Designing a minibinder against a FeoA family protein

The target is a FeoA family protein from Eubacteriales, possibly a single domain of the full protein. FeoA proteins take part in bacterial uptake of ferrous iron.

Target sequence: MPISMGMVGSSYTIKKVSGNSDVRSHLHSMGFNEGTSVKLITQLNGDVIVHVKESRVAINKEQARHILV

Starting binder, 77 residues: MSLQEIVEDMRKQFFELLVLRLGGPSKKKQRKIKKELKKEWKKIVKEAKKEPNDDAFLDYVIDKAMEAFDRILRKFR

The predicted pose of the binder on its target:
Amino acid sequence: MPISMGMVGSSYTIKKVSGNSDVRSHLHSMGFNEGTSVKLITQLNGDVIVHVKESRVAINKEQARHILV
Amino acid sequence: MSLQEIVEDMRKQFFELLVLRLGGPSKKKQRKIKKELKKEWKKIVKEAKKEPNDDAFLDYVIDKAMEAFDRILRKFR
């Protein structure tokens, strides 16, 4: 499921990063890789703030839908 | 994980989320929700197979699955 469908406060393991090559490259550069743990901090209308690799990262809905947990 | 495994896993996750969001509905209601979700999923995957590549397939599934989630949530609220 997209990380934006998750429960706030829960941690998930990334199963796939989807999208075109530009989207995938951008998400990978921010630390979103298959097998990486992410914690959902907040969600609003598909936009998310997550904790990944000890950093807090804000992702808009168009990119967040490509982080499948 | 294969594309099919990702999509099937997503259906199961959406069912668990519906149960949670509806406040732990009765077993009878959960059966109706599961049946409705499986029905929508079958239609979504069938249409998604018309997409030209794996990225487009998965994008279609994500989009339509989120729409179906909202419809089912409202129906059983």

The site combines target helix residues S4, M5, R65 and H66 with loop residues M1, P2, M7, K15, K16, S18, G19, N20, L68 and V69, placing methionine-rich surface beside basic side chains. The binder meets it mainly through helices 1 and 3. All structures and binding outcomes here are computed, not measured, and may be mistaken. Each candidate is built from and compared with the incumbent, the best design so far.

1. The starting binder receives Q to R at position 4, D to A at position 70 and L to K at position 73. None of the old residues has a steady target contact. Owing to these replacements, the complex is predicted to strengthen greatly. The new residues also lack steady contacts, but packing shifts elsewhere. Binder D9, R21 and M66 settle against target K15, M7 and P2, respectively, while binder F14, L17 and L20 leave target P2, M5 and M7. The benefit seems indirect and cannot be assigned to one replacement. All three carry forward.

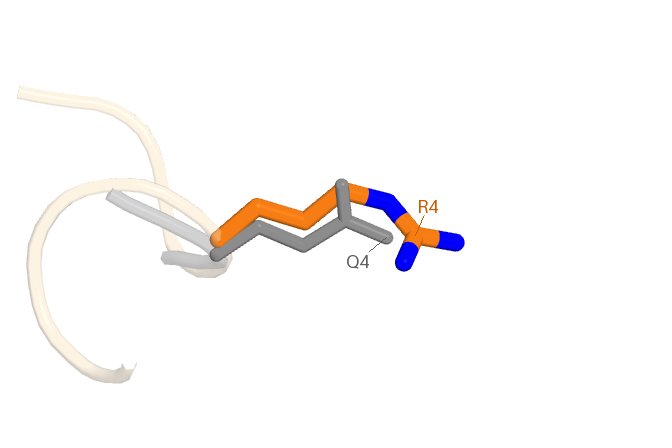
Q to R at binder position 4, with no target residue near enough to draw; close-ups show old side chains in gray, new ones in orange and target residues in blue. Each close-up shows one of several predicted models, with close polar atoms joined by dashes; some don't hold up in repeat predictions, and the text doesn't count them.

2. The replacement is L to E at position 17 in helix 1, where leucine only grazes target M1 and M5. Once it is in the sequence, affinity is expected to be lower. The glutamate brushes target M1 and Y12, while binder R21 hydrogen-bonds to the backbone of target M5 and binder M66 rests on that methionine. A carboxylate probably suits these nonpolar surroundings poorly. The incumbent stays.

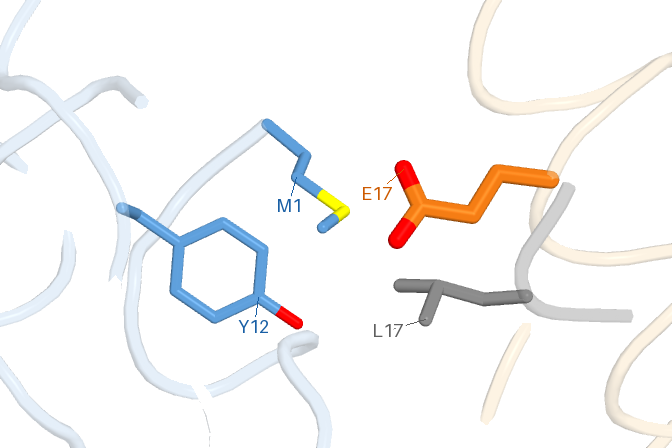
L to E at binder position 17, with target M1 and Y12.

3. This candidate combines Q to F at position 13, F to I at position 14 and M to H at position 66. Binder Q13 lies against target M1 and hydrogen-bonds to the backbone of target M1 and V69. Binder F14 covers target M1 and M5, and binder M66 touches target P2. Our model suggests that the combination severely hinders recognition of the target. No reliable bound arrangement emerges, and the candidate is dropped. Phenylalanine cannot reproduce glutamine's hydrogen bonds, though altered packing at the other positions may matter too.

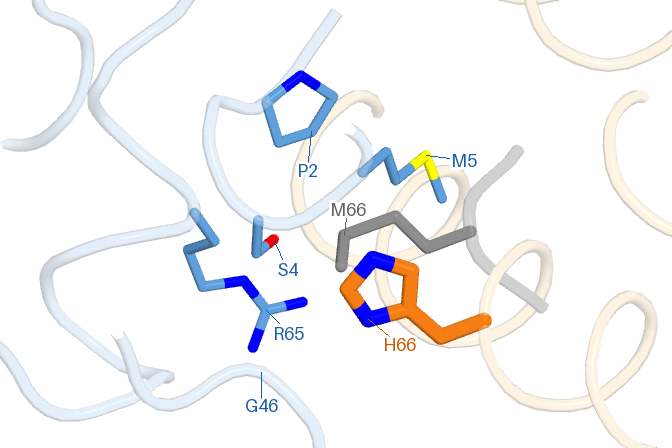
M to H at binder position 66, with target P2, S4, M5, G46 and R65.

4. The replacements are R to D at position 21, which contacts target M7, and I to Y at position 62, which nestles against target R65 and L68. The pair, when placed in the incumbent, shifts predicted binding very unfavorably. The binder cannot be placed with confidence. Tyrosine may be too bulky for isoleucine's space, although the charge reversal could also contribute. Neither is kept.

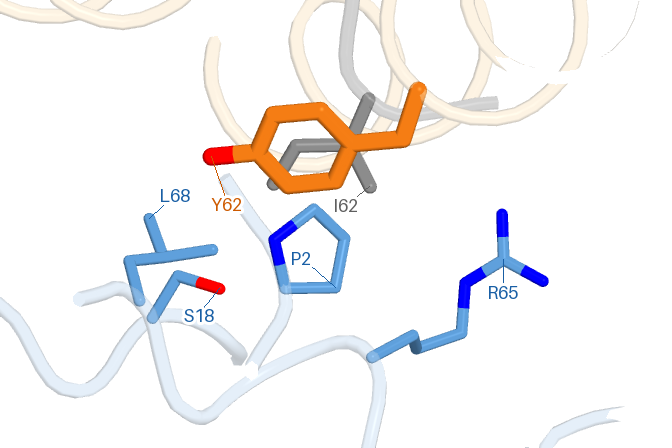
I to Y at binder position 62, with target P2, S18, R65 and L68.

5. I to D at position 6 accompanies L to T at position 58. Both old side chains lean on target K16, and the leucine also reaches target L68. Owing to these replacements, the modelled complex weakens sharply, and its geometry becomes uncertain. Lysine has a long hydrocarbon stem, so target K16 may need nonpolar cover more than a nearby opposite charge. The incumbent stands.

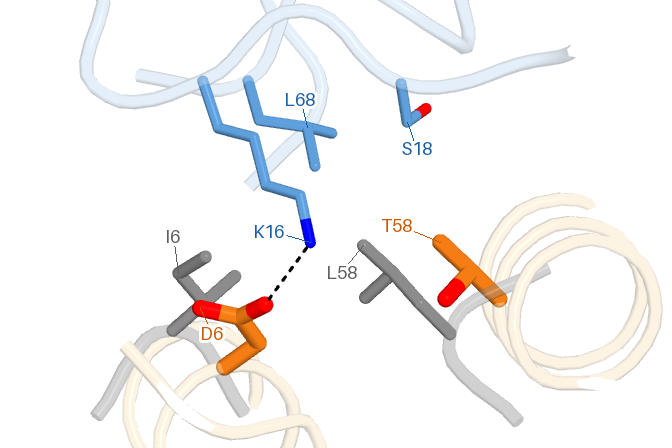
I to D at binder position 6 and L to T at position 58, with target K16, S18 and L68.

6. R to Q at position 4 restores the starting residue, alongside I to L at position 6. The arginine has no steady target partner, and the isoleucine touches target K16. Once both are in the sequence, predicted affinity is much lower. Binder L6 touches target K15 and K16, Q4 stays unengaged, and binder D55 gains a salt bridge to target R24. The packing gained in candidate 1 disappears, and some starting contacts return. Either an indirect role for binder R4 or the shape of I6 could explain the loss, and both remain in the incumbent.

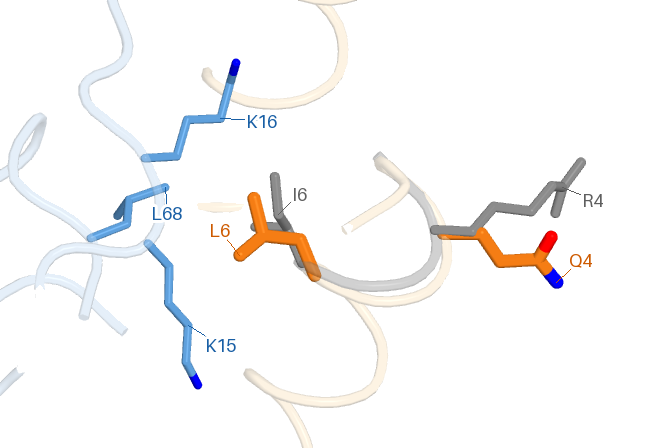
I to L at binder position 6 and R to Q at position 4, with target K15, K16 and L68.

7. The replacement is D to Y at position 9 in helix 1, where aspartate lies against target K15 and forms a salt bridge with it. Our model suggests that this strongly hinders recognition of the target. It yields no dependable placement of the binder. The likely cause is the exchange of a compact charge partner for a large neutral ring. Aspartate is retained.

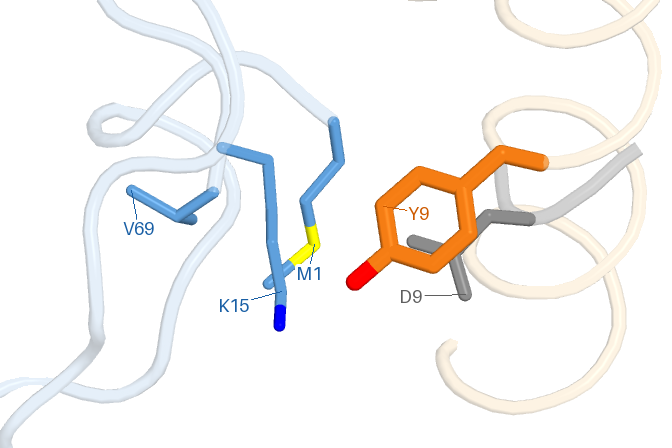
D to Y at binder position 9, with target M1, K15 and V69.

8. This candidate carries I to Q at position 62, the helix 3 contact with target R65 and L68. Glutamine, when placed in the incumbent, shifts computed binding very unfavorably, leaving new contacts unresolved. A polar amide is probably a poor match for the target's leucine and arginine stem. Together with candidate 4, this suggests a need for a compact, nonpolar side chain. Isoleucine stays.

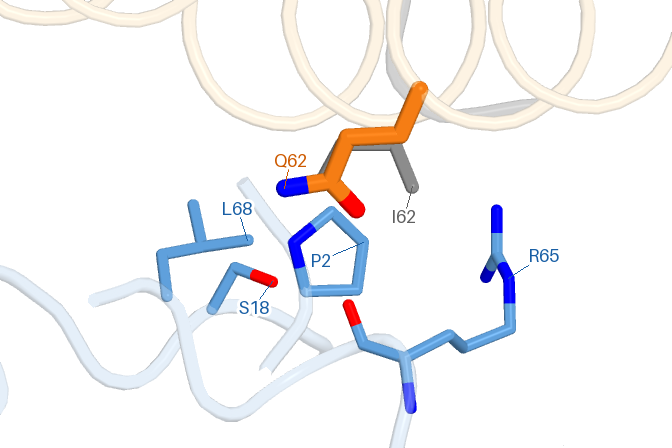
I to Q at binder position 62, with target P2, S18, R65 and L68.

9. R to I at position 21 comes with D to P at position 59. The arginine touches target M7, and the aspartate forms a salt bridge with target R65. Owing to this pair, the complex is predicted to weaken greatly. Binder I21 has no steady contact, and P59 touches target H66 with the bridge gone. Binder M66 moves from target P2 to M5, and binder D9 loses its packing against target K15. Proline may distort helix 3 as well as removing a charge, but its share is not isolated. Both replacements are discarded.

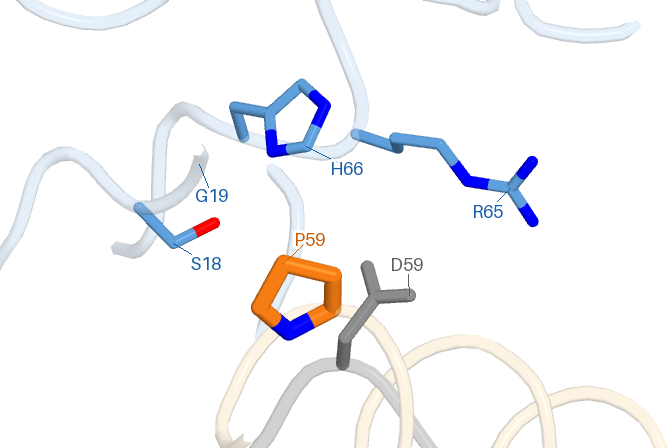
D to P at binder position 59, with target S18, G19, R65 and H66.

10. The replacements are M to E at position 1 and F to Q at position 69. The binder's terminal methionine rests on target K15, and its helix 3 phenylalanine on target M5. With both in the sequence, affinity is expected to be far lower. No convincing docked structure results. Each replacement makes a nonpolar contact residue polar, which plausibly reduces the reward for burying these surfaces. The incumbent is unchanged.

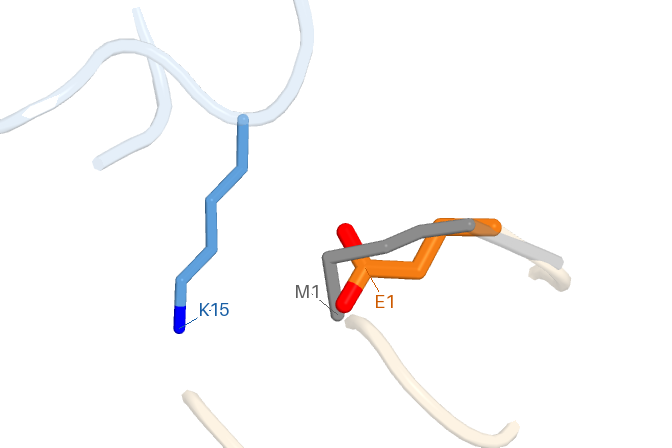
M to E at binder position 1, with target K15.

11. Helix 3 receives L to R at position 58 and D to S at position 63. The leucine contacts target K16 and L68, and the aspartate forms a salt bridge with target R65. Our model suggests that the pair severely hinders recognition of the target, with no trustworthy bound geometry. Adding a positive charge and removing a negative one probably both work against this basic surface. Neither carries forward.

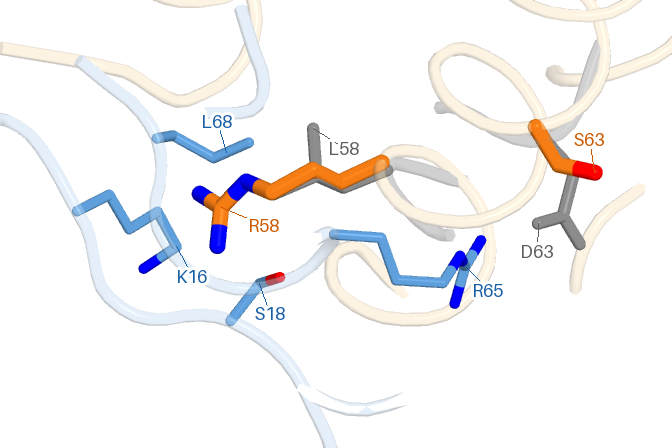
L to R at binder position 58 and D to S at position 63, with target K16, S18, R65 and L68.

12. The replacement is F to Y at position 14, whose helix 1 ring sits against target M1 and M5. Tyrosine, when placed in the incumbent, shifts predicted binding very unfavorably, and the binder's position becomes uncertain. Only a hydroxyl is added, so the likely problem is crowding or burial of a polar group among methionines. Phenylalanine stays.

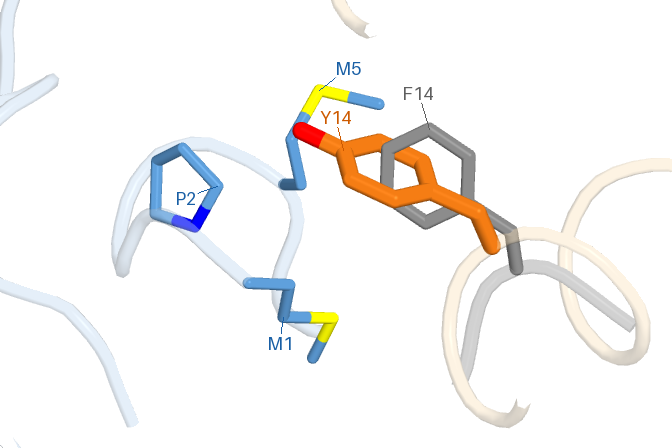
F to Y at binder position 14, with target M1, P2 and M5.

13. This candidate carries D to V at position 55 in helix 3, where the incumbent's aspartate has no steady target contact. Owing to this replacement, the modelled complex strengthens. Valine rests on target G19, and binder F14, L17 and L20 regain target P2, M5 and M7, respectively. Packing of binder D9, R21 and L58 against target K15, M7 and L68 lapses. Glycine leaves the loop backbone accessible, which plausibly suits a small nonpolar neighbor. The candidate becomes the incumbent.

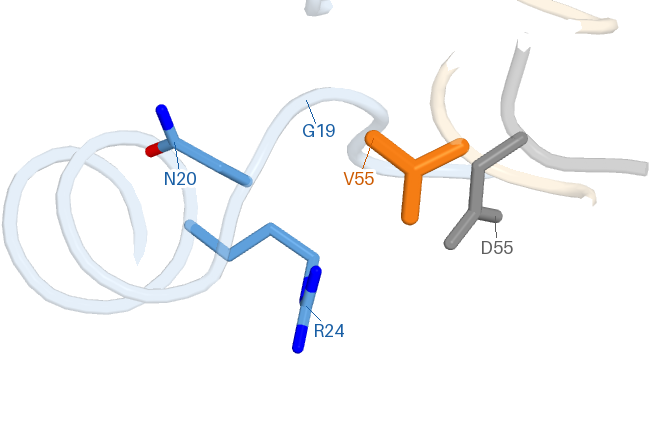
D to V at binder position 55, with target G19, N20 and R24.

14. L to V at position 20 in helix 1 accompanies A to G at position 65 in helix 3. The leucine touches target M7, while the alanine has no steady target partner. Once both are in the sequence, predicted affinity is higher. Neither new residue steadily engages the target. Binder D9 regains its packing against target K15, but binder F14 leaves target M1 and P2, and binder L17 leaves target M5. These contacts do not readily explain the gain. Both replacements carry forward.

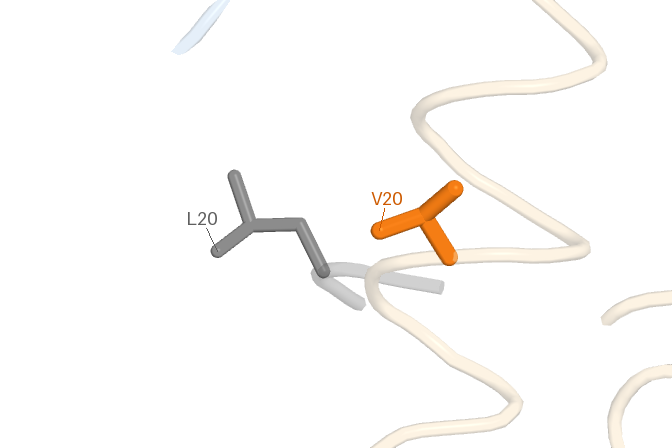
L to V at binder position 20, with no target residue near enough to draw.

15. The replacement is F to E at position 57, a helix 3 residue without a lasting target contact. Our model suggests that it has essentially no effect on recognition of the target. Glutamate likewise finds no partner, and a backbone hydrogen bond between binder D59 and target R65 is lost. The position probably tolerates the change because it lies outside the interface. The incumbent keeps F57.

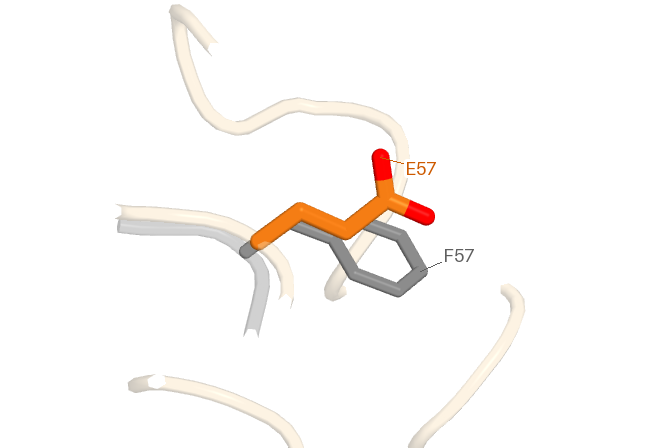
F to E at binder position 57, with no target residue near enough to draw.

16. This candidate combines I to L at position 6, F to M at position 14 and V to F at position 55. The isoleucine touches target K15 and K16, the phenylalanine target M5, and the valine target G19. The set, when placed in the incumbent, shifts computed binding very unfavorably. Binder L6 and M14 keep the same partners, while F55 meets target R24 instead of G19. Helix 1 gains contacts with target M5 and M7, but packing against target K15 and P2 diminishes and the backbone hydrogen bond with target R65 disappears. Altered side-chain shapes may reseat the binder, with no single replacement clearly responsible. None is kept.

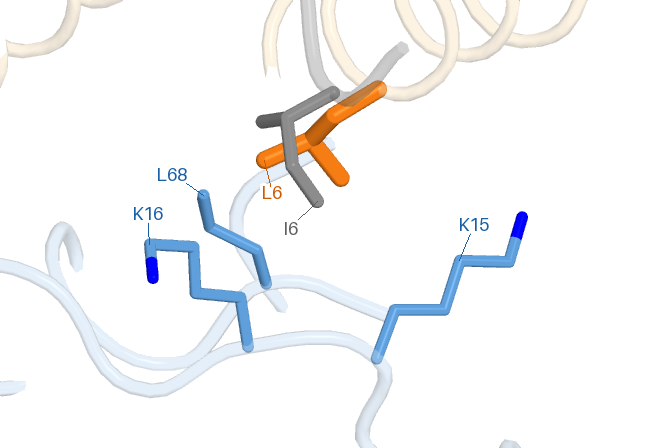
I to L at binder position 6, with target K15, K16 and L68.

17. Helix 1 receives D to S at position 9 and Q to M at position 13. The aspartate forms the salt bridge with target K15, and the glutamine hydrogen-bonds to the backbone of target M1 and V69. Owing to these replacements, the complex is predicted to weaken sharply, and no clear binding mode remains. Serine lacks the charge and methionine the amide, so the loss of both polar anchors is a plausible cause. The incumbent stands.

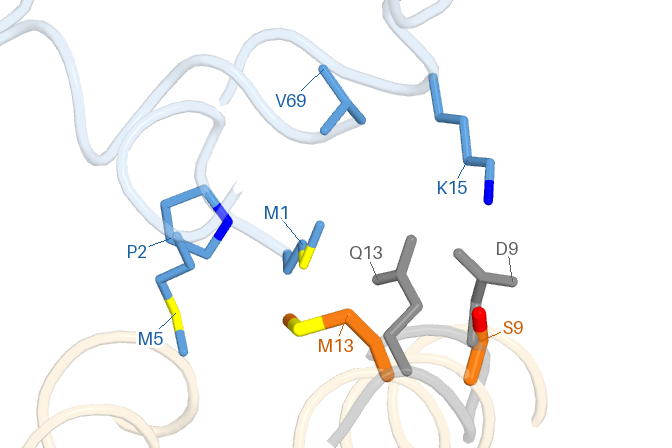
Q to M at binder position 13 and D to S at position 9, with target M1, P2, M5, K15 and V69.

18. The replacement is L to Y at position 58, where leucine now lies against target S18. Once tyrosine is in the sequence, affinity is expected to be much lower. Its contacts cannot be assigned reliably. Considering the earlier threonine and arginine candidates too, this position probably needs a medium-sized aliphatic side chain. Leucine is retained.

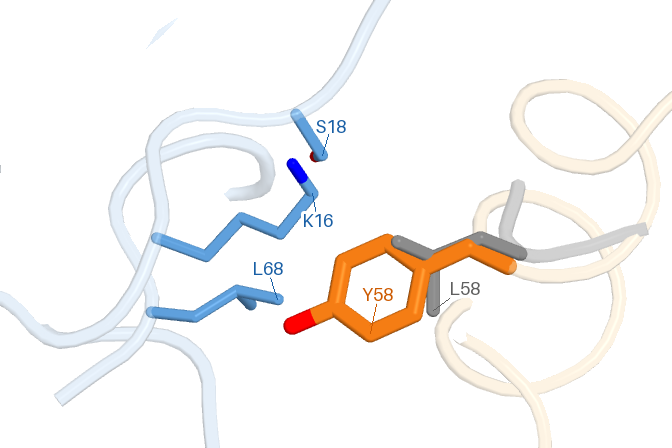
L to Y at binder position 58, with target K16, S18 and L68.

The best design overall is candidate 14, which has a confidently modelled interface and is predicted to bind far better than the start. It carries Q to R at position 4, L to V at position 20, D to V at position 55, A to G at position 65, D to A at position 70 and L to K at position 73.

Final sequence: MSLREIVEDMRKQFFELLVVRLGGPSKKKQRKIKKELKKEWKKIVKEAKKEPNDVAFLDYVIDKGMEAFARIKRKFR

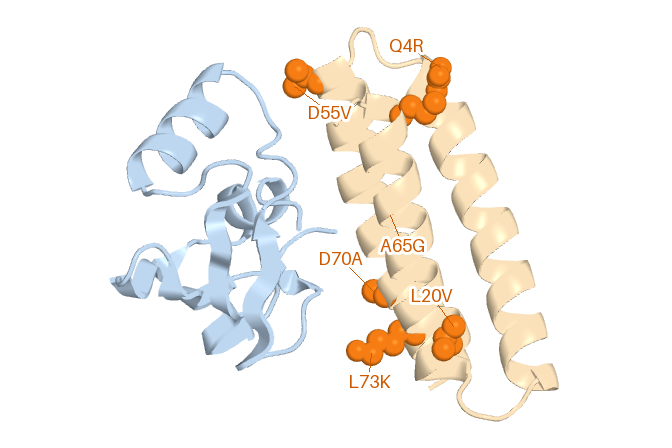
The whole final complex, with the target in pale blue, the binder in pale orange and side chains that differ from the start as orange spheres.

Against this target, the predictions favor closely fitted nonpolar side chains supported by specific polar anchors. The anchors are binder D9 for target K15, binder D59 and D63 for target R65, and binder Q13 for the backbone of target M1 and V69. Of these, only D9 is tested alone. The clearest nonpolar preferences are binder F14 against target M5, binder V55 against target G19, binder L58 beside target S18, and binder I62 against target R65 and L68. Combined replacements also support, less directly, keeping binder M1 and I6 by the target's lysines and binder M66 and F69 by target M5.

The predictions disfavor removing the acidic anchors, making nonpolar contacts polar, and putting aromatic rings where compact aliphatic residues fit. Even an added hydroxyl at binder position 14 is costly. They favor preserving this core while varying its margins and positions outside the interface, where replacements may improve the fit indirectly.